Designing a nanobody against a Caldilinea carrier domain

The surface this nanobody covers on its target, a carrier domain-containing protein from Caldilinea, is a largely hydrophobic helix face and a neighboring stretch of loop and short helix, with polar and acidic residues along the edges. All structures and binding effects described here are computed, and none has been measured.

Target sequence: MQTTTVKLDRDTVVQVILAALRDVLESQGVEELPALDETTRLIGRSAVLDSMGLVTLIVEVEQRLEADYDLVVVLADDRAMSQTRSPFLSVATLADYVMQLAAEQV

Starting nanobody: QVQLQESGGGLVQPGGSLRLSCAASGSGVSDAFMGWYRQAPGKQREPVAISDEDGRLNYAEPVKGRFTISRDNAQNKVYLQMNSLKPEDTAVYYCWLFNLRYFFQSWGQGTQVTVSS

The predicted pose of the binder on its target:
Amino acid sequence: MQTTTVKLDRDTVVQVILAALRDVLESQGVEELPALDETTRLIGRSAVLDSMGLVTLIVEVEQRLEADYDLVVVLADDRAMSQTRSPFLSVATLADYVMQLAAEQV
Amino acid sequence: QVQLQESGGGLVQPGGSLRLSCAASGSGVSDAFMGWYRQAPGKQREPVAISDEDGRLNYAEPVKGRFTISRDNAQNKVYLQMNSLKPEDTAVYYCWLFNLRYFFQSWGQGTQVTVSS
Repeated sequence: MQTTTVKLDRDTVVQVILAALRDVLESQGVEELPALDETTRLIGRSAVLDSMGLVTLIVEVEQRLEADYDLVVVLADDRAMSQTRSPFLSVATLADYVMQLAAEQV
Repeated sequence: QVQLQESGGGLVQPGGSLRLSCAASGSGVSDAFMGWYRQAPGKQREPVAISDEDGRLNYAEPVKGRFTISRDNAQNKVYLQMNSLKPEDTAVYYCWLFNLRYFFQSWGQGTQVTVSS
């Protein structure tokens, strides 16, 4: 069994997503940010984002991963729609999806 | 699926104006987010102005009051009117589209805007 390693680890990916999320929320005029961690929801009734925020977050995460970690992943892809569970439910599920995509590039 | 073609970039003096155009072709344009990003030398690409699928608008803080995004859904075009241009607006400007329903995005090749005296 061959283990595929990602150039950066999951905890770092979580932090990249959280930093991008924080910046998106601030750009939308959110003055008091809620506590953000990997359980933070990105879609659905408890989501911290509207659709503009989600779209912006996806672009920002892709750019930061490429610019800062030389990791090219495509999050905006119809493959995300074919997952049994949406990768955009929470910060955690998005981080897991990034790790999955990164592992497939080796 | 979607191809984007920008036009309208160029060299302009501080305080001047430019109008960028982007023609979109393909399926999934009419119900997509469309807008403009820019990338200055040595910086990451940043959002400038975005229209959601319902026509709600968002502008980056440095361009509020100076730039206006508009859409022509009949011709599948998006425009960026840039007024009161400053040297710090110098960048490659990219047309951008994101279809959240079908979950894809597309980028134009970019058009250079240079603001210099």

Numbering runs sequentially along each chain and follows no antibody scheme. Each step makes one or more substitutions in the binder's parent sequence, the best design so far, and is judged against it.

1. Binder R101, in CDR3, only grazes target M81. What does reversing its charge with R101->E do?

Prediction: The variant is a poorer predicted binder, and R101 stays. Glutamate grazes M81 just as lightly, so contacts do not explain the loss. A negative charge may be unwelcome in a loop that binds near target D77 and D78.

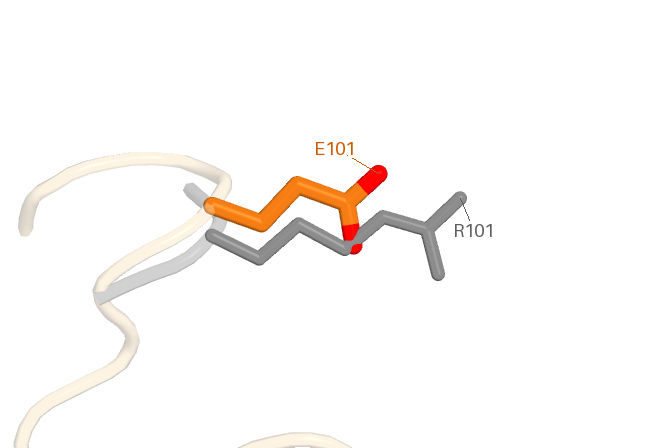
R101->E, with the old side chain gray and the new one orange; target residues, blue in close-ups, are too distant to be drawn here. Throughout, dashed lines are the polar contacts of just the one model drawn; the discussion ignores those that don't recur across predictions.

2. Binder W96, at the base of CDR3, rests against target V55 and V59. How does a smaller aromatic, W96->Y, fare?

Prediction: It is expected to impair binding greatly and is dropped. Tyrosine reaches the same valines, but binder L100 loses its contact with V55. The broader tryptophan ring probably fills this space better and supports the packing around it.

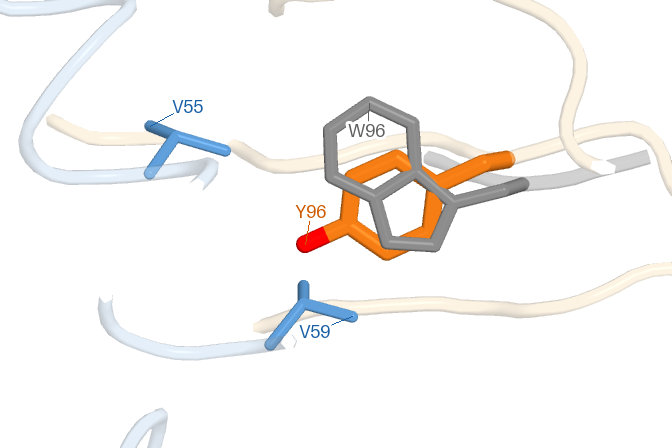
W96->Y beside target V55 and V59.

3. Binder I50, in CDR2, lies against target M52. What follows from I50->Y?

Prediction: This is a far poorer predicted binder, so I50 remains. Tyrosine keeps the M52 contact and hydrogen-bonds to target T56, while binder D52, F98 and F103 gain contacts with target M52, V59 and L75, respectively. These gains leave the result unexplained, though the large ring may be costly to accommodate.

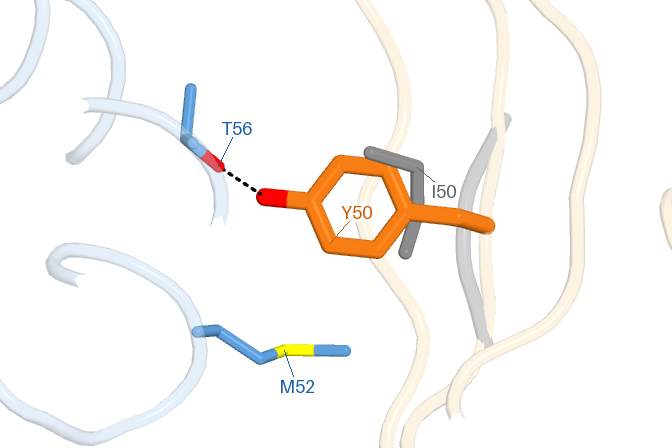
I50->Y with target M52 and T56.

4. Binder F98, in CDR3, spans target V55, I58 and A76. What happens when F98->L trades its ring for a branched chain?

Prediction: Modelled binding is much impaired, and F98 is retained. Leucine touches V55 and A76 but misses I58. Binder F103 also loses target I58, and binder Q105 loses A76, suggesting that the ring helps seat its neighbors.

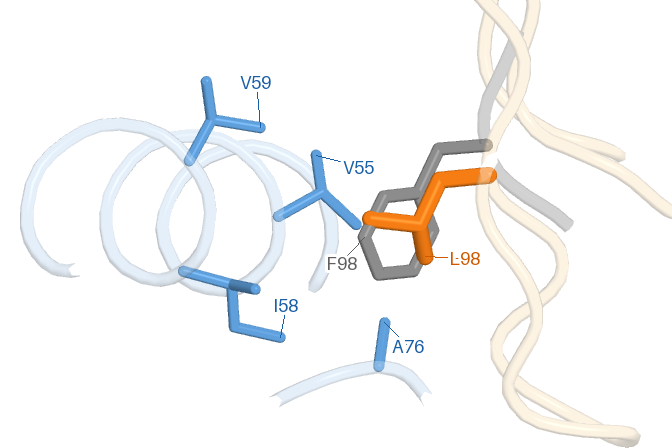
F98->L among target V55, I58, V59 and A76.

5. Binder F103, in CDR3, nestles among target I58, A76, D77, A80, M81 and F88, and its backbone hydrogen-bonds to those of D77 and D78. What comes of removing the side chain with F103->G?

Prediction: The result is a much poorer predicted binder and is discarded. Glycine only brushes target L75, A76, D77 and F88, and the nanobody shifts, with binder F33 leaving target M52 and V55 for L54. A side chain here appears to anchor the loop, which glycine may also make too flexible.

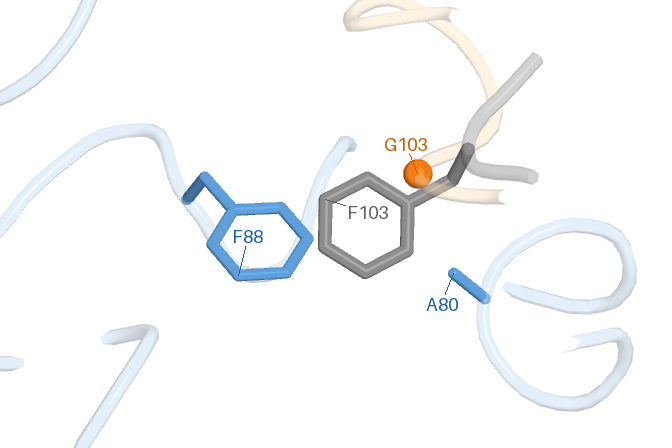
F103->G with target A80 and F88, the old binder laid onto the new pose.

6. Binder F103 thus still occupies the hollow between target I58, M81 and F88. How does F103->L compare?

Prediction: Leucine is predicted to improve binding and enters the parent sequence. It contacts target A76, D77, M81 and F88 and keeps the backbone bond to D77, giving up I58, A80 and the bond to D78. Binder F98 gains target V59, and binder Q44 exchanges target A67 for contact with Q63 and a hydrogen bond to E60. A more compact hydrophobic anchor may let the whole interface settle.

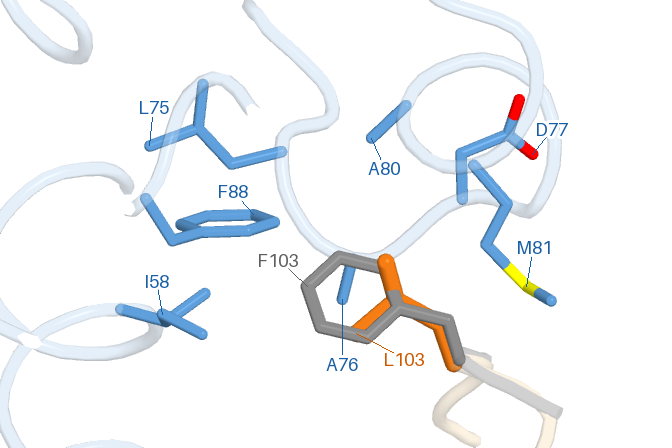
F103->L amid target I58, L75, A76, D77, A80, M81 and F88.

7. Binder L103 now touches target A76, D77, M81 and F88. What does L103->Y bring?

Prediction: It makes a far poorer predicted binder, and leucine stays. Tyrosine holds M81, F88 and the backbone bond to D77, but neither it nor binder Q105 packs against A76. Its length and polar hydroxyl probably suit this mostly nonpolar hollow poorly.

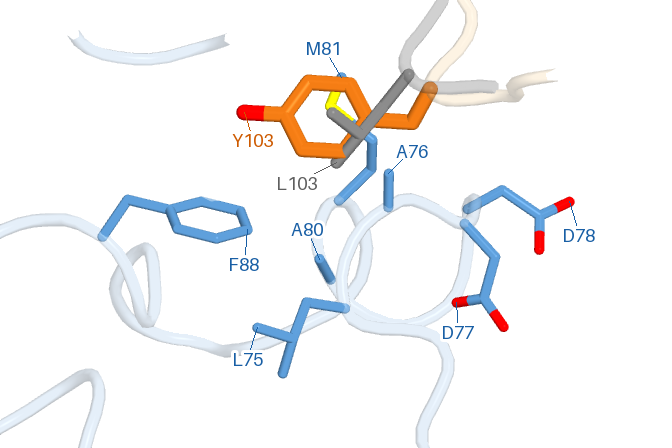
L103->Y with target L75, A76, D77, D78, A80, M81 and F88.

8. Binder N58, in CDR2, meets target M52, while binder L100, in CDR3, meets target S51 and V55. What is the effect of N58->L/L100->Y?

Prediction: The pair is predicted to impair binding severely and is set aside. No reliable bound arrangement emerges, so new contacts cannot be assigned. Tyrosine might crowd the helix, or the polar asparagine might be missed, but the effects cannot be separated.

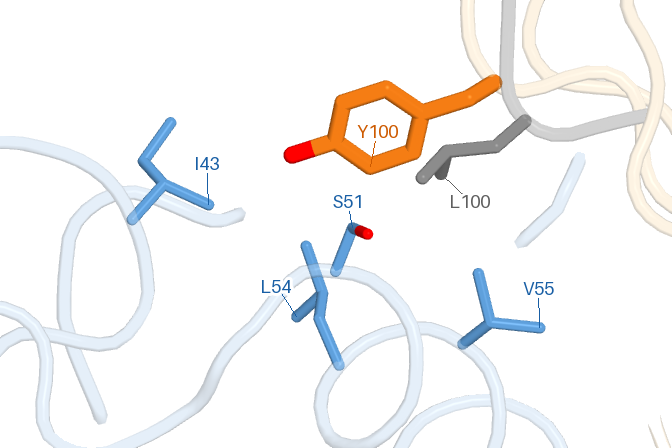
L100->Y with target I43, S51, L54 and V55.

9. Return to binder L103, set against target A76, D77, M81 and F88. How does its isomer do, in L103->I?

Prediction: Isoleucine gives a poorer predicted binder and is not kept. It touches the same residues and even adds a backbone bond to target D78, so the contacts offer no explanation. Branching closer to the backbone may fit the hollow less comfortably.

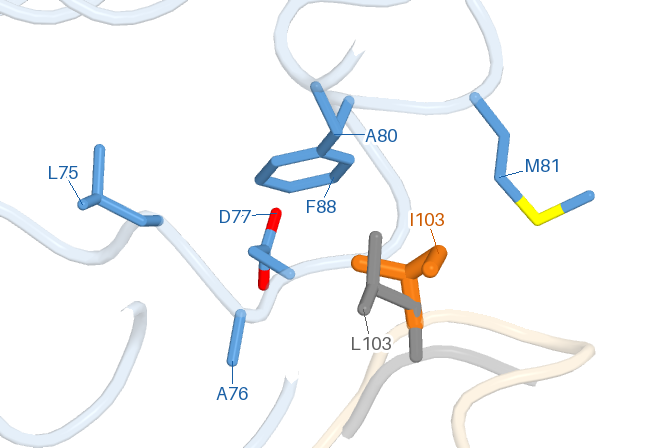
L103->I among target L75, A76, D77, A80, M81 and F88.

10. Next to binder L103 and its hollow, binder F104 makes only glancing contact with target A76. What about L103->I/F104->Y?

Prediction: Computed binding is greatly impaired, and the parent sequence stands. I103 makes the contacts seen in step 9 and Y104 still skims A76, but binder Q44 loses target E60 and Q63, and binder L100 loses target S51. Since isoleucine alone costs less, the added hydroxyl at 104 seems to do further harm, perhaps indirectly.

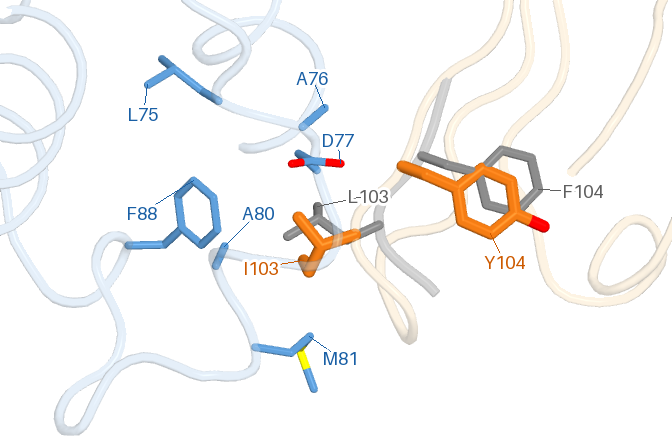
L103->I/F104->Y with target L75, A76, D77, A80, M81 and F88.

11. Binder L100 lies on target S51 and V55, and binder L103 on target A76, D77, M81 and F88. What if both become aromatic, in L100->F/L103->Y?

Prediction: A much poorer predicted binder results, and both leucines remain. The nanobody cannot be placed on the target with confidence. L103->Y is already very damaging alone, so this step says little about phenylalanine at 100.

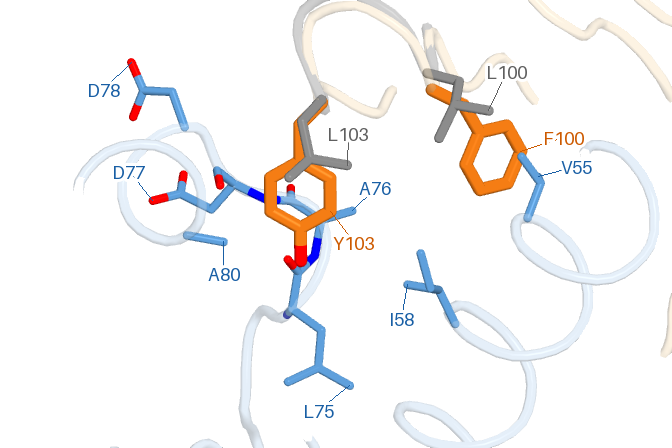
L100->F/L103->Y laid onto the earlier design's pose, with target V55, I58, L75, A76, D77, D78 and A80.

12. Binder F33, in CDR1, covers target S51, M52 and V55. How does a flexible hydrophobic chain, F33->M, perform?

Prediction: It is predicted to impair binding sharply and is not carried forward. Methionine touches the same residues, binder D52 gains target M52, and binder Q44 returns from target E60 and Q63 to A67. A flat, rigid ring probably covers this patch more snugly.

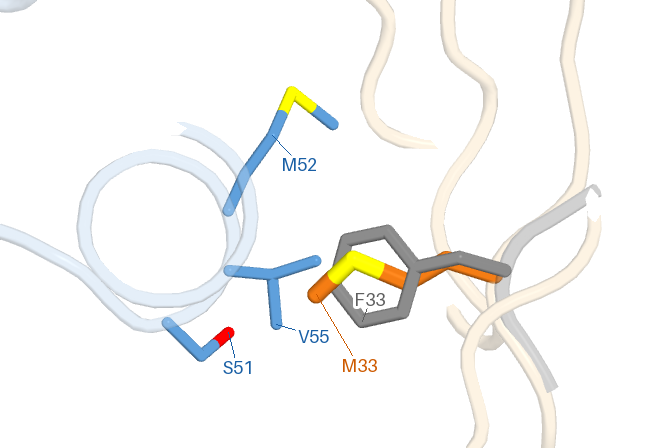
F33->M against target S51, M52 and V55.

13. The patch under binder F33 includes polar target S51 alongside M52 and V55. What does the polar substitution F33->N do?

Prediction: This variant is a far poorer predicted binder, leaving F33 in place. Asparagine retains only V55, and binder Q44 swaps its hydrogen bond to target E60 for one to the backbone of Q63. Together with step 12, this suggests that both hydrophobic area and ring shape matter.

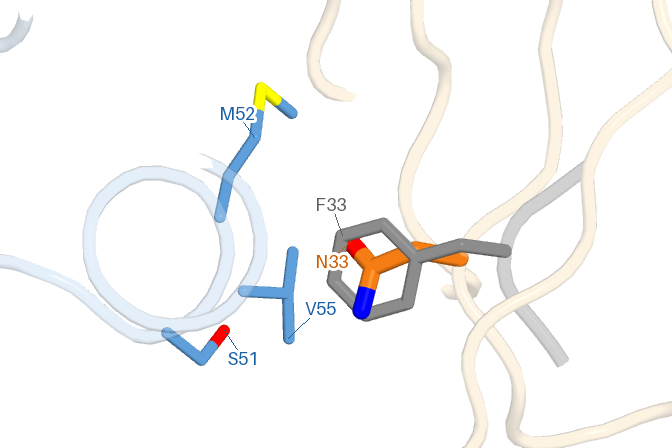
F33->N beside target S51, M52 and V55.

14. Binder I50 contacts target M52, and binder Y102, in CDR3, lightly brushes target D78 and M81. Where does I50->L/Y102->R lead?

Prediction: It yields a better predicted binder, and both substitutions join the parent sequence. L50 and R102 touch what their predecessors touch, while binder Q44 loses target E60 and Q63 and binder L100 loses target S51. The contacts do not account for the gain. Leucine may fit M52 better, or replacing the tyrosine may help, but neither can take the credit alone.

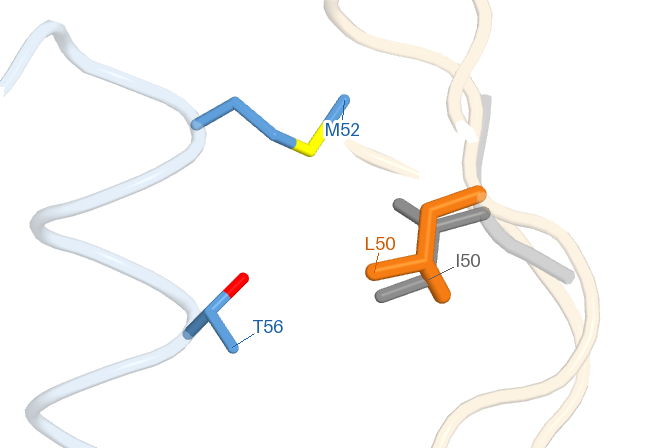
I50->L with target M52 and T56.

15. Binder L100 now rests on target L54 and V55. What happens when L100->E puts a charge there?

Prediction: Expected binding is heavily impaired, so L100 is kept. Glutamate hydrogen-bonds to target S51 and still touches V55, but loses L54. The new bond probably cannot repay the cost of drawing a charged group out of water onto a hydrophobic surface.

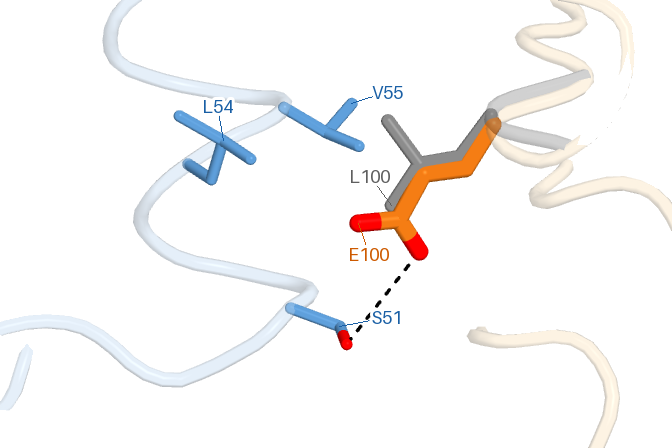
L100->E near target S51, L54 and V55.

16. Binder R102 scarcely reaches target D78 and M81. What does removing its charge with R102->L do?

Prediction: Predicted binding is essentially unchanged, and the parent sequence keeps R102. Leucine makes the same faint contacts. The positive charge therefore seems unnecessary for the gain in step 14, which could still come from L50, from losing Y102, or from both.

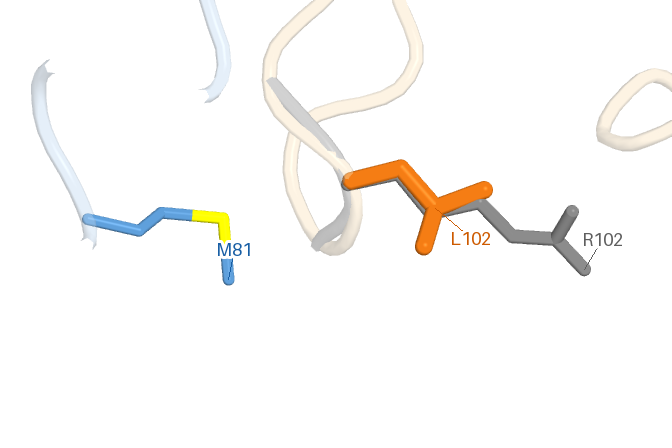
R102->L beside target M81.

The best design overall comes from step 14 and carries I50->L/Y102->R/F103->L. It is a far better predicted binder than the starting nanobody, and its interface is modelled with confidence.

Final sequence: QVQLQESGGGLVQPGGSLRLSCAASGSGVSDAFMGWYRQAPGKQREPVALSDEDGRLNYAEPVKGRFTISRDNAQNKVYLQMNSLKPEDTAVYYCWLFNLRRLFQSWGQGTQVTVSS

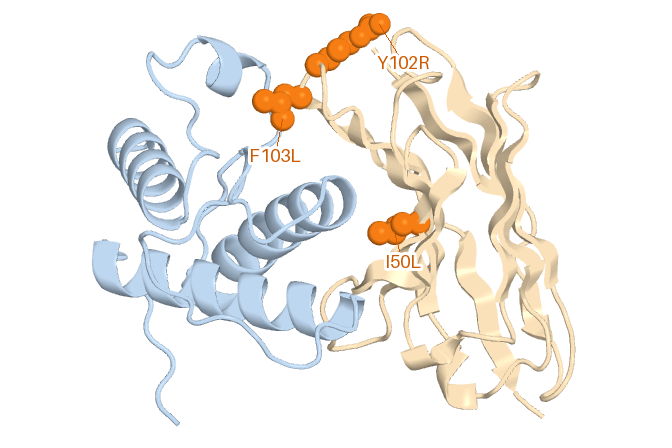
The whole final complex, with the target pale blue, the binder pale orange and the side chains changed by I50->L/Y102->R/F103->L as orange spheres.

What, then, does this target want from a binder? The predictions favor closely fitted hydrophobic side chains over target M52, L54, V55, I58 and V59. That means aromatic F33, W96 and F98 on the binder, where every smaller replacement tried fares much worse, and aliphatic side chains at 50 and 100, both leucine in the best design. At binder 103 they favor leucine over phenylalanine, isoleucine, tyrosine and glycine, with its side chain against target M81 and F88 and its backbone paired with D77 and D78. Binder Y37 and W107 also cover target V59, and binder R45 and Q105 hydrogen-bond to target Q63 and E62, respectively, though no step tests these positions. Binder 102 accepts arginine or leucine about equally.

The predictions argue against glutamate at binder 100 or 101, tyrosine at 50 or 103 and probably 104, and removal of the anchor at 103. On this surface they favor nonpolar side chains of suitable shape over an added hydrogen bond.